# Shaping a minibinder against the 5-oxoprolinase subunit PxpB

A phenylalanine in a surface loop is the most distinctive residue of this site on PxpB, a 5-oxoprolinase subunit from the Terrabacteria group. The site also takes in neighbouring loops and strands bearing aliphatic side chains and an aspartate. The binder is a helical protein of 94 residues. All structures and outcomes here are computed, so each ranking reflects a predicted interface and no binding has been measured.

Target sequence: MRVRRAGDTALLVETGDLETAHRLHAAVRKAATGQDATVTGVLDVIPGERTVLVVIDPARCDLSRLAARLPELPLPESAAGEAPAVEIPVVYDGTDVDEVAQLTGLSRNEVIERHASAAYTVAYLGFSPGFGYLTGLDPALHVPRRESPRTSVPAGSVAIAGPYAAVYPSASPGGWRLLGRTDLRLWDVTRDPPSLLQPGTRVRFVRSPEDAR

Starting binder: MSHEEIAKEFLEAFEKDLDEFVDDFLERGGSSFEVLMMRLHRFSSKAHEKAIELGVAEEYAKHMLKELKKAVRKFARKQGKDEDELVEELEAHP

Computed backbone of the complex, before any changes:
């Protein structure tokens, strides 16, 4: 675990892998609400894929002391009996399935099969509430974004780009390759929490019966 | 207040707050685009929550990318980096 300064008011912790990043994120948040004086002035903890950004109030927190403390925090173990994966039903009628098949040398069915059979984990959230970057995408499906993004990708679009899978929670511009759609709502203010996906959430895509003729 | 007035006030505040955020980020020694993107993700998430509470989430979604691009361009100019290159990277990560 390597800790670097990120300007005068933040530290970037390089964790090396996703699990350690999620454990550290949880450890810092817990310590910030407890009695650990070195983390009292932490304002925000922002997870990345293999990093954690810790933002502090410089009037209440000493970056040098925090940098020394972070590697020493006890990291919680993953809870025995992890919560079940969120299942996202998908109709694989995306406009880019055939192009992905061509780019990868796979059949249309193989693209769908490999996407649906993978076990995914939310690495971090994106700009749109409910947009989770999912790791676990089959390496055979690692294709680049479209060179020319669409002006409007519909809400519920199931997509891939590079090593990631995701679902667009709302309509927005985007260049990810569209494999299908879901009616599942990823953000809903009536839920607690409103976001279906959180860092660390496990996800599986399930081919919808409507997709099978 | 009308829906249009609420949306206008929200978007004006978002634009102002984001611009001030980038200035502060740079003033505090921020120089990493990766760190900027992590901070912008958090900033945008909080703004979207507020937009939902105010009933203006659609208006926010239509305008947020434009404002985020301005923020990235300001960062790129101040860091002597290629503006279009960094905007392209922003667009790759919704």
């Amino acid at each position: 675990m390597r800790v670097r300064r990120a300007g005068d008011t933040a530290l970037l912790v390089e964790t090396g892998d996703l699990e350690t990043a999620h454990r550290l994120h949880a450890a810092v948040r817990k310590a910030a609400t407890g009695q650990d004086a070195t983390v009292t002035g932490v304002l925000d903890v922002i997870p990345g894929e293999r990093t954690v950004l810790v933002v502090i109030d410089p009037a209440r927190c000493d970056l040098s002391r925090l940098a020394a403390r972070l590697p020493e925090l006890p990291l919680p173990e993953s809870a025995a009996g992890e919560a079940p994966a969120v299942e996202i039903p998908v109709v694989y009628d995306g406009t880019d399935v055939d192009e992905v098949a061509q780019l990868t040398g796979l059949s249309r069915n193989e693209v769908i099969e490999r996407h649906a059979s993978a076990a995914y984990t939310v690495a971090y959230l994106g700009f749109s509430p409910g947009f989770g970057y999912l790791t676990g995408l089959d390496p055979a499906l690692h294709v680049p974004r479209r060179e020319s993004p669409r002006t409007s990708v519909p809400a519920g679009s199931v997509a891939i780009a590079g090593p990631y899978a995701a679902v667009y929670p709302s309509a927005s511009p985007g260049g990810w390759r569209l494999l299908g759609r879901t009616d599942l709502r990823l953000w809903d203010v009536t839920r607690d929490p409103p976001s279906l996906l959180q860092p660390g959430t496990r996800v599986r895509f399930v081919r919808s019966p409507e997709d099978a003729r | 207040m009308s829906h249009e007035e609420i949306a206008k006030e929200f978007l004006e505040a978002f634009e102002k707050d984001l611009d001030e955020f980038v200035d502060d980020f740079l003033e505090r020694g921020g120089s990493s685009f990766e760190v900027l993107m992590m901070r912008l993700h958090r900033f945008s998430s909080k703004a979207h929550e507020k937009a939902i509470e105010l009933g203006v989430a659609e208006e926010y979604a239509k305008h947020m990318l434009k404002e985020l691009k301005k923020a990235v361009r300001k960062f790129a100019r101040k860091q002597g980096k290629d503006e279009d290159e960094l905007v392209e990277e922003l667009e790759a990560h919704p």

At the start, binder helix 2 runs from the target's Leu12, Ile46, Leu53 and Asp44 to the loop carrying that phenylalanine, Phe127. Helices 3 and 4 also reach this loop. Every mutation is made in the binder, and each design is built on and compared with the incumbent, the best design so far.

## 1. Met38→Asn/Ile52→Met

With Met38→Asn/Ile52→Met, both in helix 2, the design ranks far lower and the starting binder remains the incumbent. Met38 lies against the target's Leu12, Ile46 and Leu53, whereas Asn only grazes Ile46. Met52 keeps the contact with target Trp187 but loses Val189. A short polar amide is a poor match for an aliphatic patch, making position 38 the likelier cause, though the mutations are not separated.

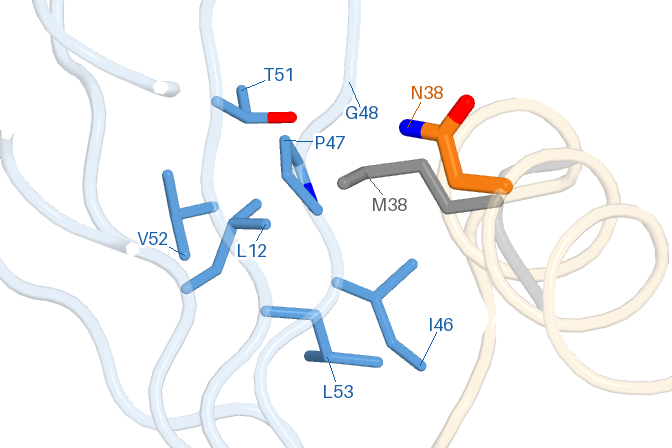
Met38→Asn near target Leu12, Ile46 and Leu53, with the old side chain gray, the new one orange and target residues blue. The close-ups each come from a single predicted structure, whose polar contacts are dashed; the text counts only contacts that most of the models share.

## 2. Ser44→Ala/Glu88→Val

Ser44→Ala/Glu88→Val ranks higher, and both mutations are carried forward. In helix 2, Ala44 gives up the serine's hydrogen bond to the backbone of target Phe127 but still rests against that residue. In helix 4, Glu88 only brushes target Arg145, and Val has no lasting contact. Binder His41 gains target Tyr133 and binder His48 gains Ser128, while binder Met37 and Leu40 leave Phe127. A small, nonpolar, helix-favoring residue may suit the aromatic ring, but neither mutation can be credited alone.

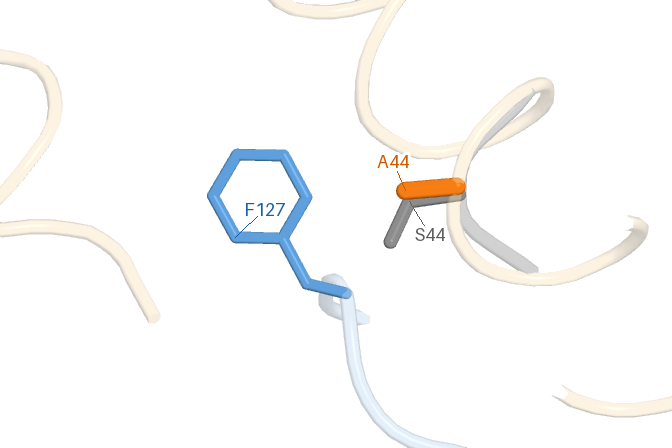
Ser44→Ala beside target Phe127.

## 3. Ala44→Leu/Glu49→Asp

The helix 2 pair Ala44→Leu/Glu49→Asp ranks much lower and is dropped. Leu44 still touches target Phe127, but the shorter Asp49 loses the glutamate's contacts with target Pro129 and Trp187. The salt bridge from binder Lys46 to target Asp44 also disappears. Extra bulk at 44 may displace the helix, and lost reach at 49 may add to the cost.

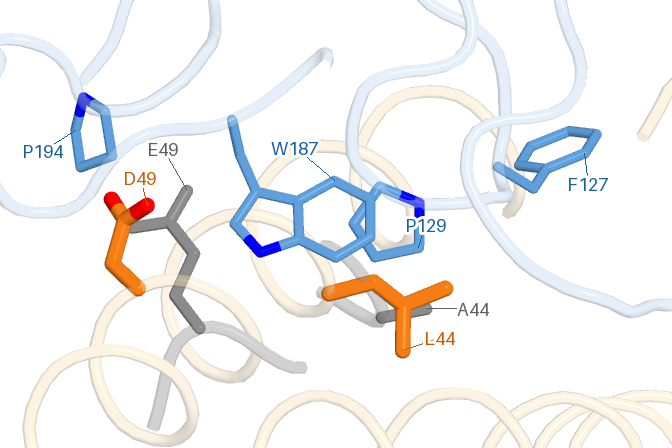
Ala44→Leu/Glu49→Asp with target Phe127, Pro129 and Trp187.

## 4. Leu90→Asp

On its own, Leu90→Asp ranks below the incumbent and is not kept. Leu90 in helix 4 leans on target Phe127, while Asp finds no stable partner. Nearby, binder His93 loses its backbone hydrogen bond to target Tyr133, and binder Pro94 leaves Trp176. The leucine probably both covers the ring and helps position the binder's C-terminus.

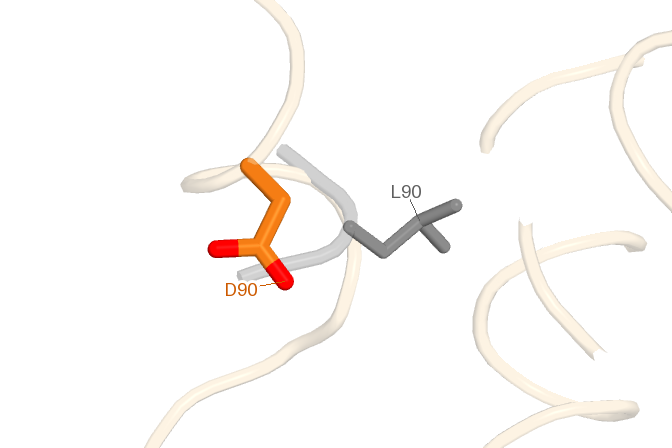
Leu90→Asp, with the old binder overlaid on the new pose.

## 5. Met38→Ile/Leu90→Ile

Met38→Ile/Leu90→Ile also ranks lower, leaving the incumbent in place. Ile38 retains the target's Ile46 and Leu53 but misses Leu12, and Ile90 no longer holds target Phe127. Both replacements are hydrophobic, which suggests that shape matters too: isoleucine branches close to the backbone and may lack the reach needed at either position.

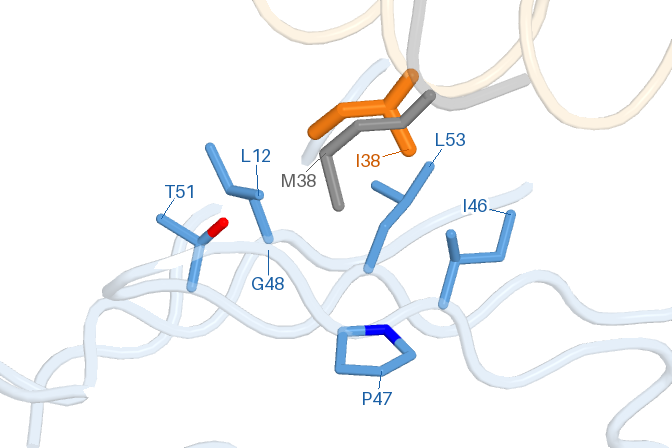
Met38→Ile with target Leu12, Ile46 and Leu53.

## 6. Ala44→Val/Lys46→Ala

Combining Ala44→Val/Lys46→Ala gives a far lower rank, and neither is retained. Val44 stays against target Phe127, but Ala46 cannot form the lysine's salt bridge with target Asp44. Further along helix 2, binder His48 loses target Ser128 and binder Glu49 loses Trp187. The missing charge pair, crowding by the branched valine, or both could be responsible.

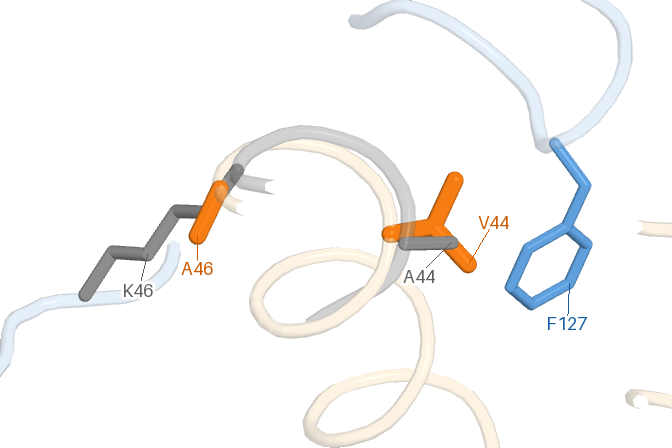
Ala44→Val/Lys46→Ala and target Phe127, with the old binder overlaid on the new pose.

## 7. Lys62→Gln/His93→Lys

Lys62→Gln/His93→Lys ranks higher and becomes the incumbent. Lys62 in helix 3 has no regular partner, whereas Gln hydrogen-bonds to the backbone of target Thr151 and lies against Pro173. Binder Ala61 now meets target Ser172 as well. At position 93 in helix 4, a backbone hydrogen bond moves from target Tyr133 to Arg145. The new foothold for helix 3 plausibly outweighs the contacts lost by binder His48 and Ile52, although each mutation's share is unknown.

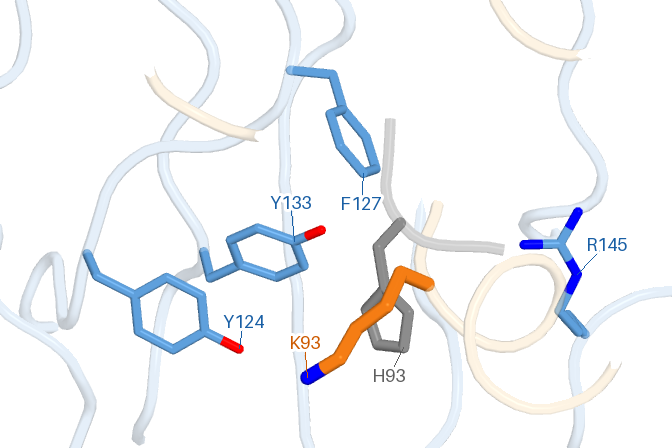
His93→Lys with target Tyr124, Phe127, Tyr133 and Arg145.

## 8. Ser45→Gly/Ala92→Gly

Ser45→Gly/Ala92→Gly ranks lower and is set aside. Position 45 in helix 2 keeps its main-chain hydrogen bond with target Phe127, and position 92 in helix 4 remains in marginal contact with target Arg145. The contacts therefore do not explain the result. Glycine's tendency to loosen helices is one possible reason.

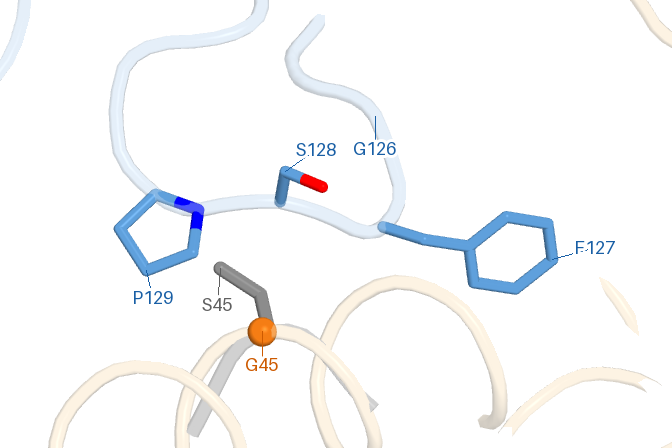
Ser45→Gly beside target Gly126, Phe127, Ser128 and Pro129.

## 9. His41→Ala/Met64→Arg

The design carrying His41→Ala/Met64→Arg ranks higher, so both join the incumbent. Ala41 in helix 2 loses the histidine's contact with target Gly126 but keeps Phe127. Arg64 in helix 3 lies against Phe127 as methionine does, and adds hydrogen bonds to its backbone and to target Ser128. Binder Ser45 and His48 also gain contacts with this loop. Arginine offers a long nonpolar stem with hydrogen-bond donors at its tip, and alanine may let the loop settle closer. The gain belongs to the pair.

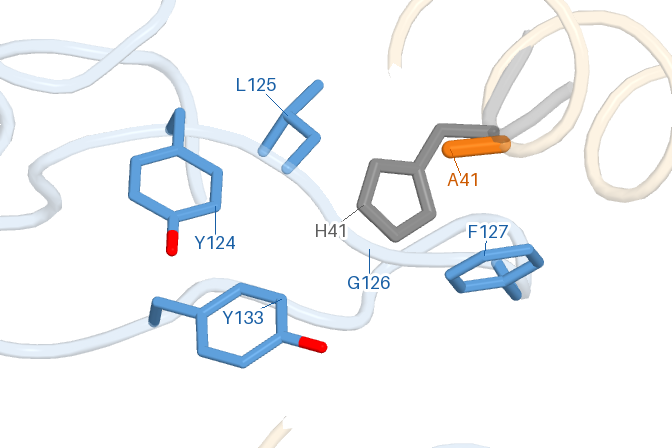
His41→Ala with target Gly126, Phe127 and Tyr133.

## 10. Arg39→Ala/Arg42→Glu

Arg39→Ala/Arg42→Glu ranks far below the incumbent and is rejected. The complex cannot be modelled with confidence, so only the old contacts are informative. In helix 2, Arg39 lies across the target's Leu53 and Val55, and Arg42 touches target Ile46 and forms a salt bridge with Asp44. Alanine removes most of the first side chain, while glutamate would be expected to repel the aspartate.

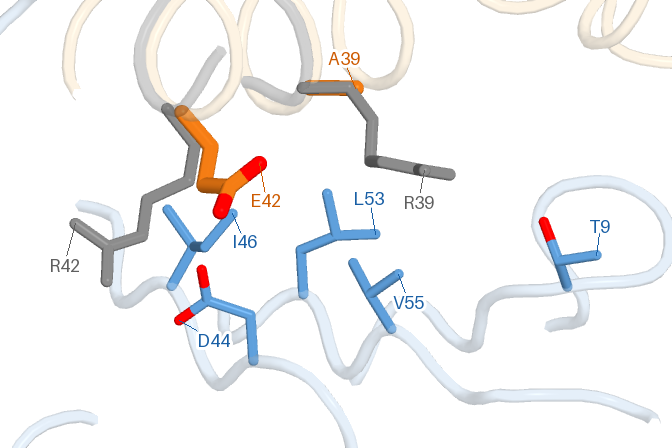
Arg39→Ala/Arg42→Glu with target Asp44, Ile46, Leu53 and Val55.

## 11. Ala44→Asp

The single mutation Ala44→Asp ranks far lower, and alanine stays. Asp44 of the binder hardly meets target Phe127. Binder Ser45 loses its packing against Phe127 and Ser128, and binder His48 loses a hydrogen bond to Ser128. Here position 44 alone is responsible, probably because a larger, charged group fits badly in the close space beside the ring.

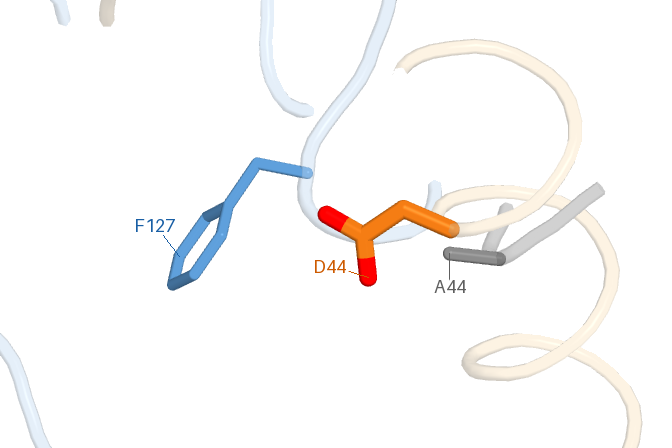
Ala44→Asp beside target Phe127.

## 12. Ala44→Trp/Leu90→Gln

For Ala44→Trp/Leu90→Gln the rank is again much lower, and the incumbent stands. Neither new side chain maintains contact with target Phe127. Binder Ala41 and Ser45 lose it too, including the main-chain hydrogen bond from Ser45. New contacts from binder Arg42 and Pro94 evidently do not compensate. Leu, Val, Asp and Trp at 44 differ widely in chemistry but all exceed alanine in size, which points to limited room, although only Asp is tested alone.

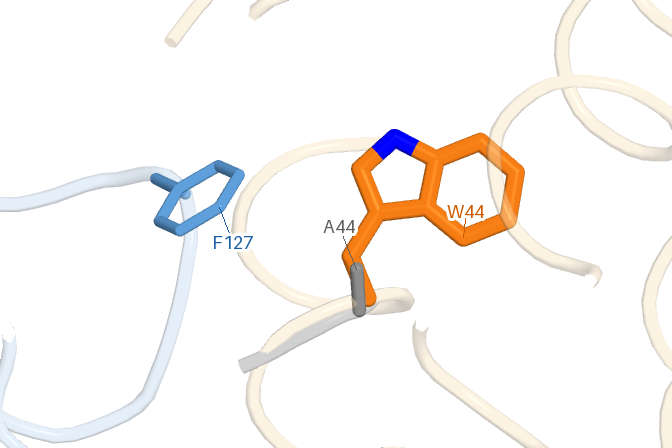
Ala44→Trp beside target Phe127.

## 13. Val35→Ser/Met38→Thr

Val35→Ser/Met38→Thr, in helix 2, ranks lower and is not adopted. Val35 sits against the target's Ala6 and Leu53, which Ser only skims. Thr38 keeps target Ile46 and Leu53 but, like Asn and Ile, falls short of Leu12. Binder Arg39 loses target Val55, and the salt bridge from binder Lys46 breaks. Smaller polar residues seem to cover this hydrophobic patch poorly.

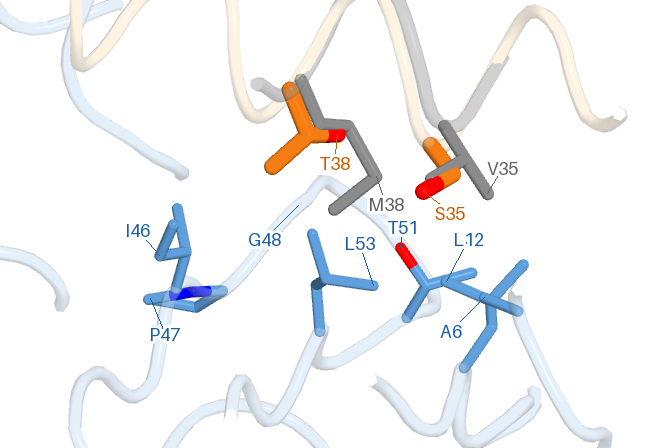
Val35→Ser/Met38→Thr with target Ala6, Leu12, Ile46 and Leu53.

## 14. Pro94→Phe

Pro94→Phe, at the binder's C-terminus, ranks higher and is carried forward. Proline touches target Trp176, whereas Phe lies against target Phe127 and makes backbone hydrogen bonds with Tyr168 and Gly175. Binder Ala92 gains a backbone hydrogen bond to target Trp176, while binder Lys93 loses its own to Arg145. The benefit probably comes from aromatic packing together with a freer backbone that, unlike proline's, has an amide hydrogen to donate.

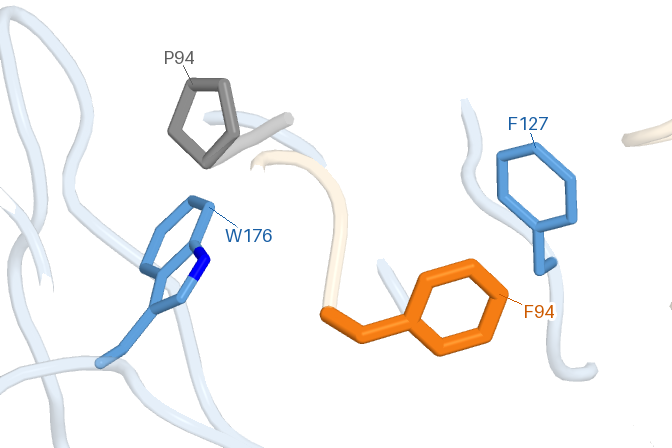
Pro94→Phe with target Phe127 and Trp176, the old binder overlaid on the new pose.

## 15. Arg42→Ile/Phe94→Pro

Arg42→Ile/Phe94→Pro ranks far lower and is discarded. Ile42 keeps target Ile46 but loses the salt bridge with Asp44. Pro94 returns to target Tyr133 and Trp176, giving up Phe127 and the phenylalanine's backbone hydrogen bonds. Undoing the previous gain should account for part of the drop, and its size suggests that the lost charge pair matters as well.

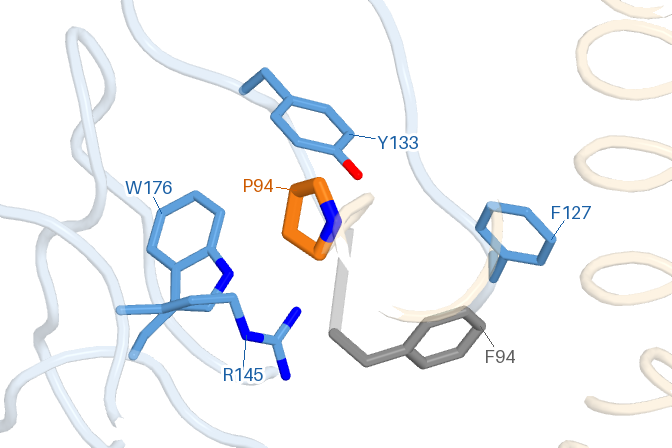
Phe94→Pro with target Phe127, Tyr133, Arg145 and Trp176.

## The resulting binder

Design 14 is the best overall. It ranks far above the starting binder and has a confidently predicted interface. It carries His41→Ala/Ser44→Ala/Lys62→Gln/Met64→Arg/Glu88→Val/His93→Lys/Pro94→Phe.

Final binder: MSHEEIAKEFLEAFEKDLDEFVDDFLERGGSSFEVLMMRLARFASKAHEKAIELGVAEEYAQHRLKELKKAVRKFARKQGKDEDELVVELEAKF

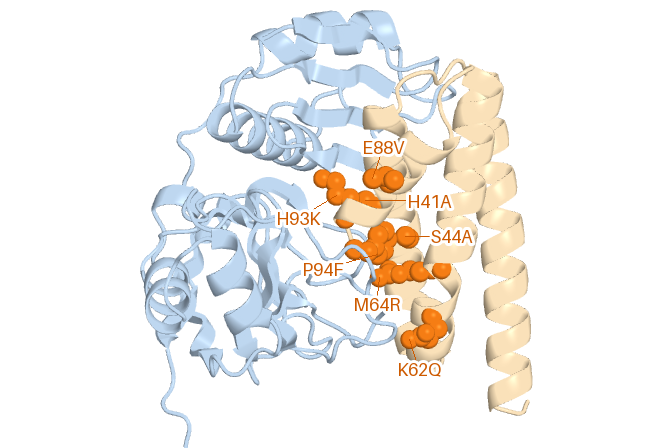
The whole final complex, with the target pale blue, the binder pale orange and side chains that differ from the start as orange spheres.

## What this target wants from a binder

The predictions favor enclosing target Phe127 with small side chains at binder positions 41, 44 and 45 (Ala, Ala and Ser) and larger ones from other segments, notably Arg64, Leu90 and Phe94. Hydrogen bonds reinforce this arrangement: binder Ser45 and Arg64 engage the Phe127 loop, Gln62 reaches the backbone of target Thr151, and the binder's C-terminal backbone meets target Tyr168, Gly175 and Trp176.

On the strands, they favor Val35 and a long, flexible Met38 over the target's Leu12, Ile46 and Leu53, with binder Arg39 across Leu53 and Val55. Binder Arg42 and Lys46 supply positive charge for target Asp44, and binder Glu49 reaches target Pro129 and Trp187.

They disfavor anything bulkier than alanine or serine at binder position 44, shorter or polar residues at 35 and 38, Asp, Gln or Ile in place of Leu90, glycines at 45 and 92, proline at 94, and loss of positive charge facing target Asp44. Only Ala44→Asp, Leu90→Asp and Pro94→Phe are tested singly, so the other preferences are inferred from paired mutations and modelled contacts.